# Nanobody variants against the 13 kDa ribonucleoprotein-associated protein

The target is the eukaryotic 13 kDa ribonucleoprotein-associated protein.

Target sequence: MSAPNPKAFPLADANLTNQILDLVQQAGQYKQLKKGANEATKTLNRGIAEFIVLTADTEPIEILLHLPLLCEDKNVPYVFVPSKTALGRACDVTRPVIACSVTTNEARELQSQIETIKRKIETLLI

Starting nanobody: QVQLQESGGGLVQAGGSLRLSCAASGYTDSITIMGWYRQAPGKEREFVAAITIDGRTRYADSVKGRFTISRDNAKNTVYLQMNSLKPEDTAVYYCAAFDLSGGDAESYWGQGTQVTVSS

Predicted complex (target, then binder):
Amino acid sequence: MSAPNPKAFPLADANLTNQILDLVQQAGQYKQLKKGANEATKTLNRGIAEFIVLTADTEPIEILLHLPLLCEDKNVPYVFVPSKTALGRACDVTRPVIACSVTTNEARELQSQIETIKRKIETLLI
Amino acid sequence: QVQLQESGGGLVQAGGSLRLSCAASGYTDSITIMGWYRQAPGKEREFVAAITIDGRTRYADSVKGRFTISRDNAKNTVYLQMNSLKPEDTAVYYCAAFDLSGGDAESYWGQGTQVTVSS
Repeated sequence: MSAPNPKAFPLADANLTNQILDLVQQAGQYKQLKKGANEATKTLNRGIAEFIVLTADTEPIEILLHLPLLCEDKNVPYVFVPSKTALGRACDVTRPVIACSVTTNEARELQSQIETIKRKIETLLI
Repeated sequence: QVQLQESGGGLVQAGGSLRLSCAASGYTDSITIMGWYRQAPGKEREFVAAITIDGRTRYADSVKGRFTISRDNAKNTVYLQMNSLKPEDTAVYYCAAFDLSGGDAESYWGQGTQVTVSS
């Protein structure tokens, strides 16, 4: 089995990946999801991002790597999942998605689940 | 479609400098990141530097402090200023552009320009 890309840090394990993808799917249903690296960047600059999901199998990986730096600057958690194809499915599209942003919502219907995932991501960043 | 044309490569002595240029043409409105990759004979292509449309830069560790990437948005051109060149920098340098407006990335590559650094 090939080693994961070391630049894709932190990488969620299988269990956390499933939880993240489930939350991403729910975020799409609540219109709390922006798909793609450009849209994720915009949410960080606008201050509406709760956390950012990136994909470890994106080639070249370097096209994503400004996002971790921006997340650190804005104090927004971020995490890599293994597969852009799987993230695409969670985003309810047939094509791959290399990055996405789970955003704030005034109604805060997903807030408990978002906070749980953010805490798990922060454990990986320690 | 986006076309990329590199220029500025050549032969230079160690310690010297070169400036590479990459002009983008065609439909460039959605290009978000441009950058430089290089490939030495018998090695895999490796990242050198990238710049976003809003000016954020990233560099490979091996070139930090020696190379500077910059962008002229009016000319749709990126530059790589390469100082303190070493024989290890010898490679074909490729310009790349990436459209990140959708969920996935679309990539465009130039033909490459040879940089040779002699001892």

All structures and changes in binding here are computed, not measured.

## CDR1 and CDR2 contacts and the CDR3 tip

Round 1 puts asparagine in place of the binder's Thr32 (numbered sequentially), a CDR1 residue that rests against target Asn38 and hydrogen-bonds to it. In this binder, the replacement boosts predicted binding, and the variant becomes the incumbent. Asn32 keeps the hydrogen bond but loses the packing, so the contacts leave the gain unexplained.

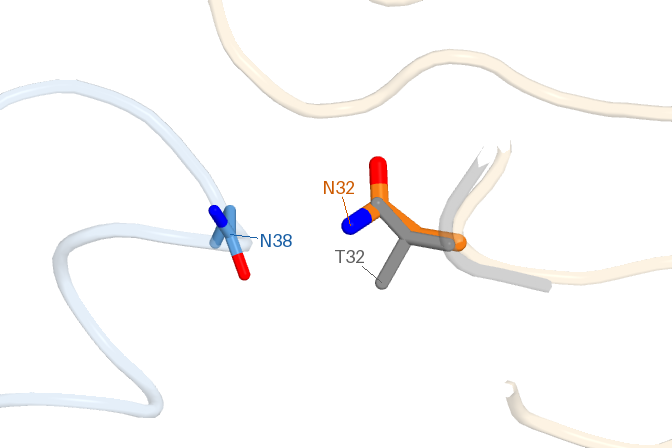
Asparagine (orange) in place of binder Thr32 (gray), with target Asn38 (blue). These views use one predicted model apiece and draw its polar contacts as dashes; only those that persist from model to model count as bonds in the text.

Round 2 examines leucine in place of both Arg58, which touches target Leu65 from CDR2, and Gly103, a CDR3 residue whose backbone hydrogen-bonds to that of target Ile98. Predicted binding is enhanced, and both replacements carry forward.

Those contacts persist, and Leu103 also meets target Lys35, Val93 and Val97, although binder Asn32 loses its hydrogen bond and binder Asp104 its packing against target Pro96. Burying the valines plausibly helps, but neither leucine is tested alone.

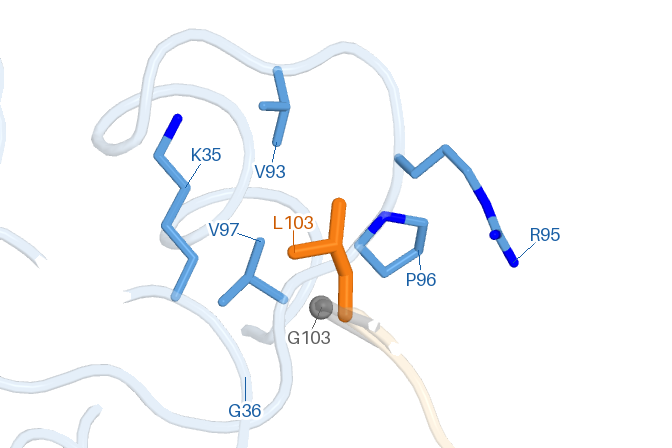
Leucine in place of binder Gly103, with target Lys35, Val93 and Val97.

Round 3 tries serine in place of Gly102, which grazes target Gly36 and Ala37, and valine in place of Leu103, which covers target Lys35, Val93 and Val97. With these replacements, the modelled complex stays about as strong as before, and the incumbent stands.

Ser102 hydrogen-bonds to target Arg95, and Val103 trades target Val93 for that same arginine. Binder Arg56 gains a salt bridge to target Asp73, while binder Leu100 loses its backbone bond to target Asn38. Gains and losses may cancel.

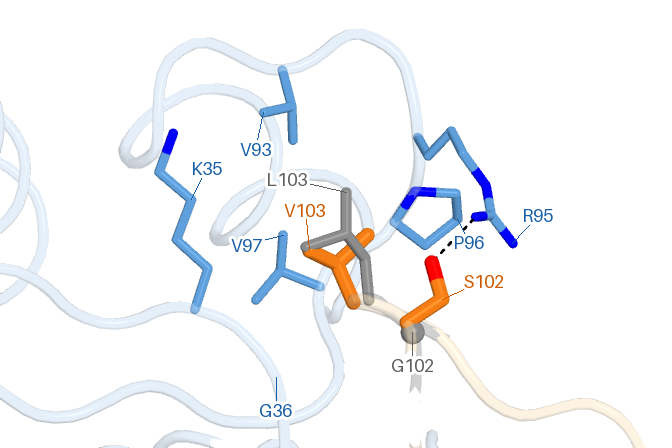
Valine and serine in place of binder Leu103 and Gly102, with target Lys35, Val93, Arg95 and Val97.

Round 4 puts histidine in place of Asn32, now only brushing target Asn38, and glutamate in place of Leu58, which lies against target Leu65. As for this pair, the binder is predicted to end up binding worse than the incumbent. Both new residues keep the same partners, but binder Arg56 leaves target Leu70. A carboxylate beside a nonpolar leucine may be costly, though the histidine could share the blame.

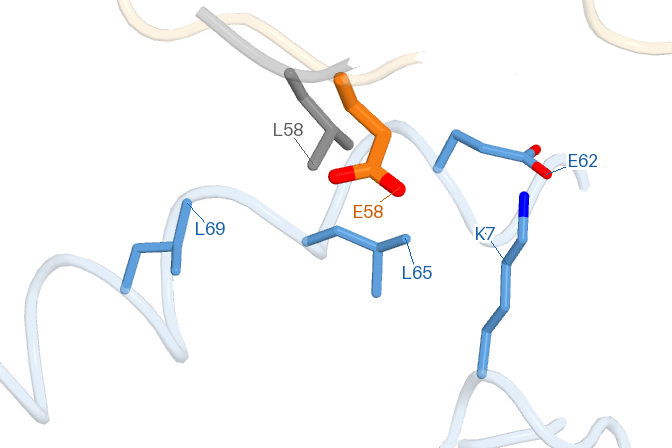
Glutamate in place of binder Leu58, with target Lys7, Glu62, Leu65 and Leu69.

Round 5 has glycine in place of Leu103, which covers the target's valine patch, and tyrosine in place of Asp104, which touches target Ile98 and forms a salt bridge with target Lys84. In this binder, the pair sharply reduces predicted binding.

Gly103 retains only the backbone bond. Tyr104 lies against target Lys84, Arg95, Pro96 and Ile98 but has no charge to offer. Losing both nonpolar cover and the salt bridge probably outweighs the contacts that binder Asn32 and Arg56 gain elsewhere.

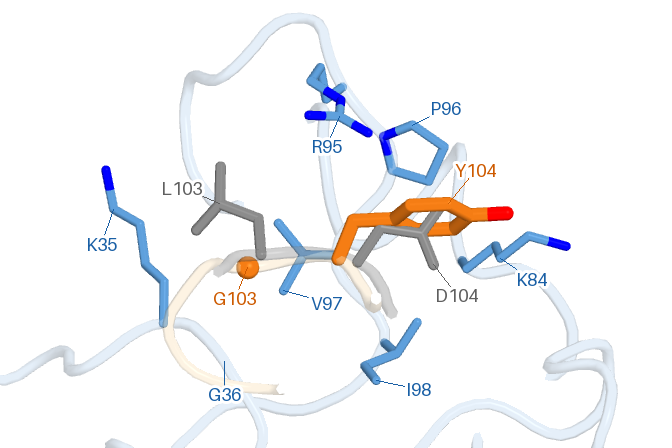
Glycine and tyrosine in place of binder Leu103 and Asp104, with target Lys35, Lys84, Arg95, Val97 and Ile98.

Round 6 examines serine in place of both Gly102, at the edge of target Gly36 and Ala37, and Asp104, the partner of target Lys84. Computed binding is diminished. Ser102 finds no lasting contact, and Ser104 hydrogen-bonds to the backbone of target Pro96. Binder Asn32 and Arg56 again gain polar contacts. Since Ser102 is tolerated alongside Val103 in round 3, the missing charge is the likelier cause.

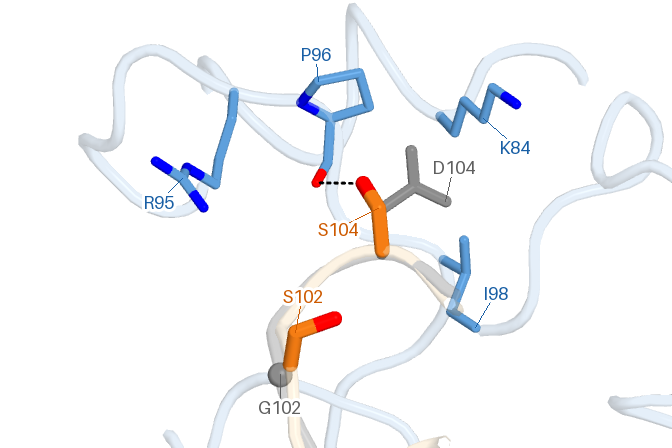
Serine in place of binder Asp104 and Gly102, with target Lys84, Arg95, Pro96 and Ile98.

## The target helix around Ile63 and His66

Round 7 puts methionine in place of Phe98, a CDR3 residue seated on target Pro60 and Ile63. Owing to this replacement, the modelled complex weakens greatly. Met98 reaches the same residues, while binder Arg56 loses touch with target Leu70. A flexible chain probably covers this surface less well than a flat, rigid ring.

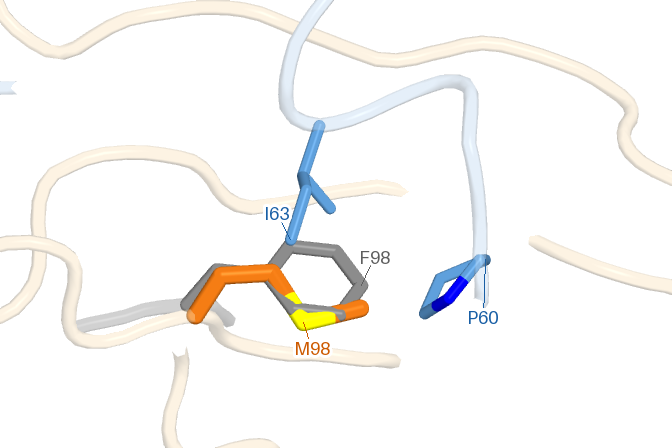
Methionine in place of binder Phe98, with target Pro60 and Ile63.

Round 8 tries phenylalanine in place of Asp29, a CDR1 residue without a stable target contact, and isoleucine in place of Arg56, which touches target Leu70 from CDR2. As for these replacements, the binder ends up with better predicted binding, and both enter the incumbent. Phe29 also lacks a stable contact, whereas Ile56 settles against target His66. A compact nonpolar group on the histidine ring seems the likelier contributor.

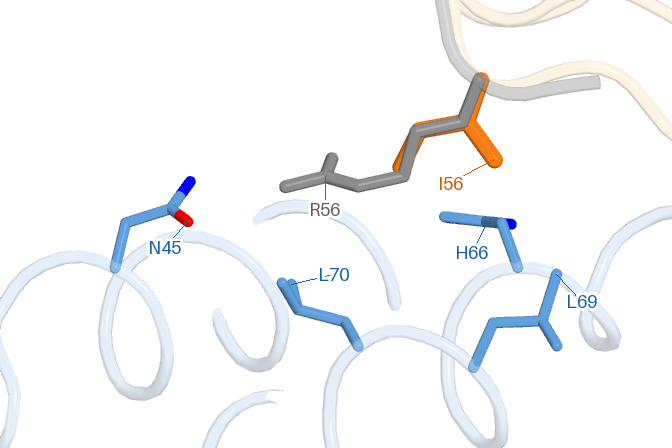
Isoleucine in place of binder Arg56, with target His66, Leu69 and Leu70.

## The target's basic patch at Lys84 and Arg95

Round 9 puts glutamate in place of Ile53, a CDR2 residue with no consistent partner, and tyrosine in place of Asp104, which contacts target Lys84 and Ile98. In this binder, the combination greatly reduces expected binding. Glu53 only skims target Asn38, and Tyr104 leans on target Arg95 and hydrogen-bonds to it. That seems poor compensation for the salt bridge, although the new charge at 53 may also hurt.

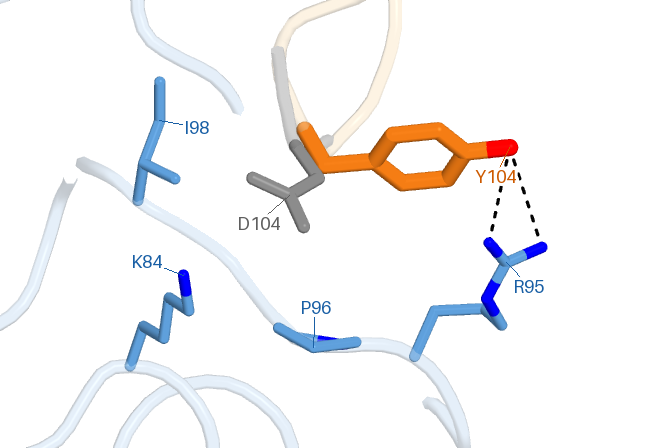
Tyrosine in place of binder Asp104, with target Lys84, Arg95, Pro96 and Ile98.

Round 10 examines glutamate in place of Asp104, the acid paired with target Lys84. Predicted binding is essentially unaffected, and the incumbent keeps aspartate. Glu104 forms its salt bridge with target Arg95 instead and touches target Pro96. This suggests that negative charge matters more than which basic residue receives it.

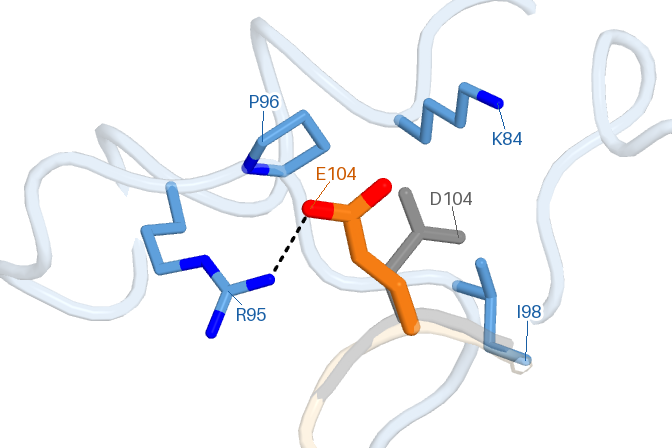
Glutamate in place of binder Asp104, with target Lys84, Arg95 and Pro96.

Round 11 has phenylalanine in place of Leu103, on the target's valine patch, and tryptophan in place of Asp104, beside target Lys84 and Ile98. Owing to the pair, the complex is predicted to weaken. Phe103 preserves the leucine's contacts, while Trp104 rests only on target Arg95. Loss of the acid is again a plausible cause, though the added bulk cannot be ruled out.

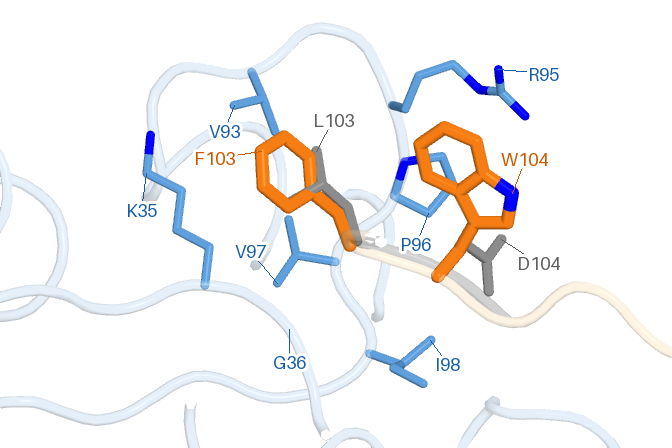
Phenylalanine and tryptophan in place of binder Leu103 and Asp104, with target Lys35, Val93, Arg95 and Val97.

## CDR2 and CDR3 along the target's helices and loops

Round 12 tries serine in place of Ile56, which sits on target His66, and isoleucine in place of Leu103, which meets target Lys35, Val93 and Val97. As for this combination, the binder is computed to bind far worse. Ser56 holds no steady contact. Ile103 keeps the leucine's partners, but neighbouring binder Asp104 loses its packing against target Lys84 and Ile98. Both the uncovered histidine and branching close to the CDR3 backbone may contribute.

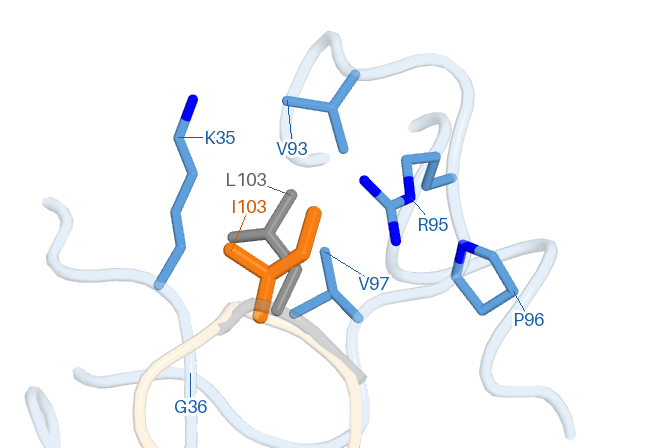
Isoleucine in place of binder Leu103, with target Lys35, Val93 and Val97.

Round 13 puts arginine back in place of Ile56, the neighbour of target His66. In this binder, the replacement reduces modelled binding. Arg56 forms a salt bridge with target Asp73, which appears to be worth less than nonpolar contact with the histidine. Because binder Phe29 remains, this comparison isolates a benefit of Ile56.

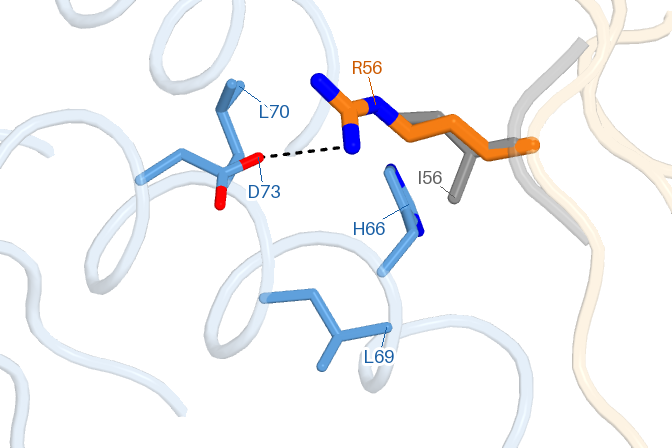
Arginine in place of binder Ile56, with target His66, Leu70 and Asp73.

Round 14 examines valine in place of Leu100 and proline in place of Ser101. The leucine touches target Ala37 and Ile63 and pairs backbone to backbone with target Asn38, which the serine only brushes. Predicted binding is greatly diminished.

Val100 still touches and hydrogen-bonds to target Asn38 but loses the leucine's nonpolar partners. Pro101 adds no new contact, and binder Asp104 loses packing against target Lys84. Valine may be too short, and proline may distort the loop.

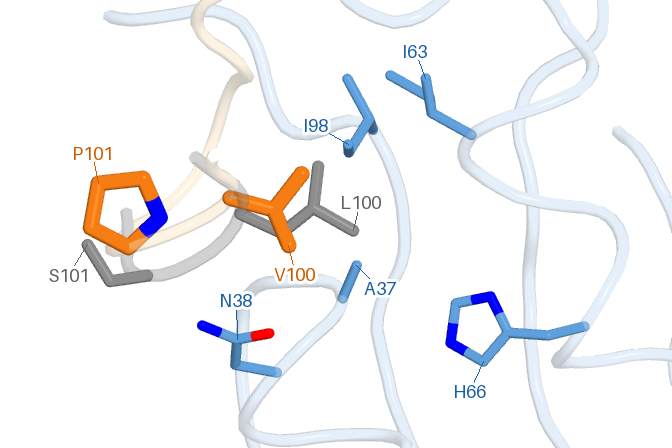
Valine and proline in place of binder Leu100 and Ser101, with target Ala37, Asn38 and Ile63.

Round 15 puts tyrosine in place of Phe98, over target Pro60 and Ile63. Owing to this replacement, the predicted complex weakens. Tyr98 keeps the same partners, so the contacts offer no explanation; its hydroxyl may be costly to accommodate on a nonpolar surface.

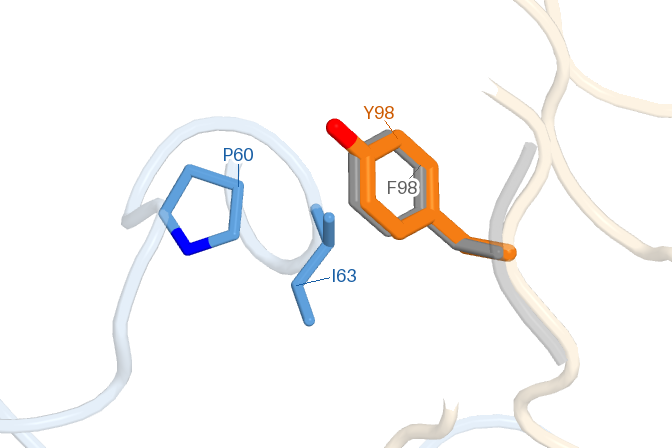
Tyrosine in place of binder Phe98, with target Pro60 and Ile63.

## The whole interface

The best design is the incumbent from round 8, which differs from the start by Phe29, Asn32, Ile56, Leu58 and Leu103. It is predicted to bind far better than the starting nanobody, and its interface is modelled with confidence.

Final sequence: QVQLQESGGGLVQAGGSLRLSCAASGYTFSINIMGWYRQAPGKEREFVAAITIDGITLYADSVKGRFTISRDNAKNTVYLQMNSLKPEDTAVYYCAAFDLSGLDAESYWGQGTQVTVSS

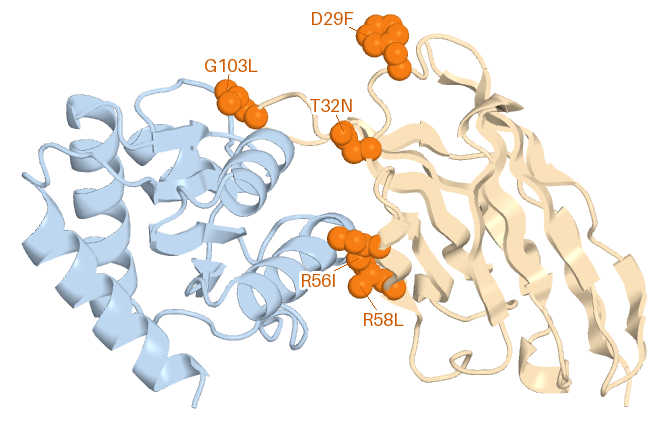
The final complex, with the target pale blue, the binder pale orange and side chains that differ from the start as orange spheres.

Along the target's helical face, the predictions favor nonpolar binder side chains: Phe98 on target Pro60 and Ile63, Ile56 on target His66 and, less certainly, Leu58 on target Leu65. Binder Ile33, Tyr37, Phe47 and Thr52 complete this surface but are untested. Asparagine is preferred to threonine at binder position 32, for no clear reason.

Further along CDR3, where the evidence comes mostly from paired replacements, the predictions favor Leu100 against target Ala37 and Ile63, and Leu103 against target Lys35, Val93 and Val97, with their backbones bonded to target Asn38 and Ile98. They also favor either acid at binder position 104, facing target Lys84 or Arg95.

In the binder, they disfavor methionine or tyrosine at 98 and arginine at 56. More tentatively, they argue against an uncharged residue at 104, serine at 56, glutamate at 58, glycine at 103, and valine at 100 combined with proline at 101.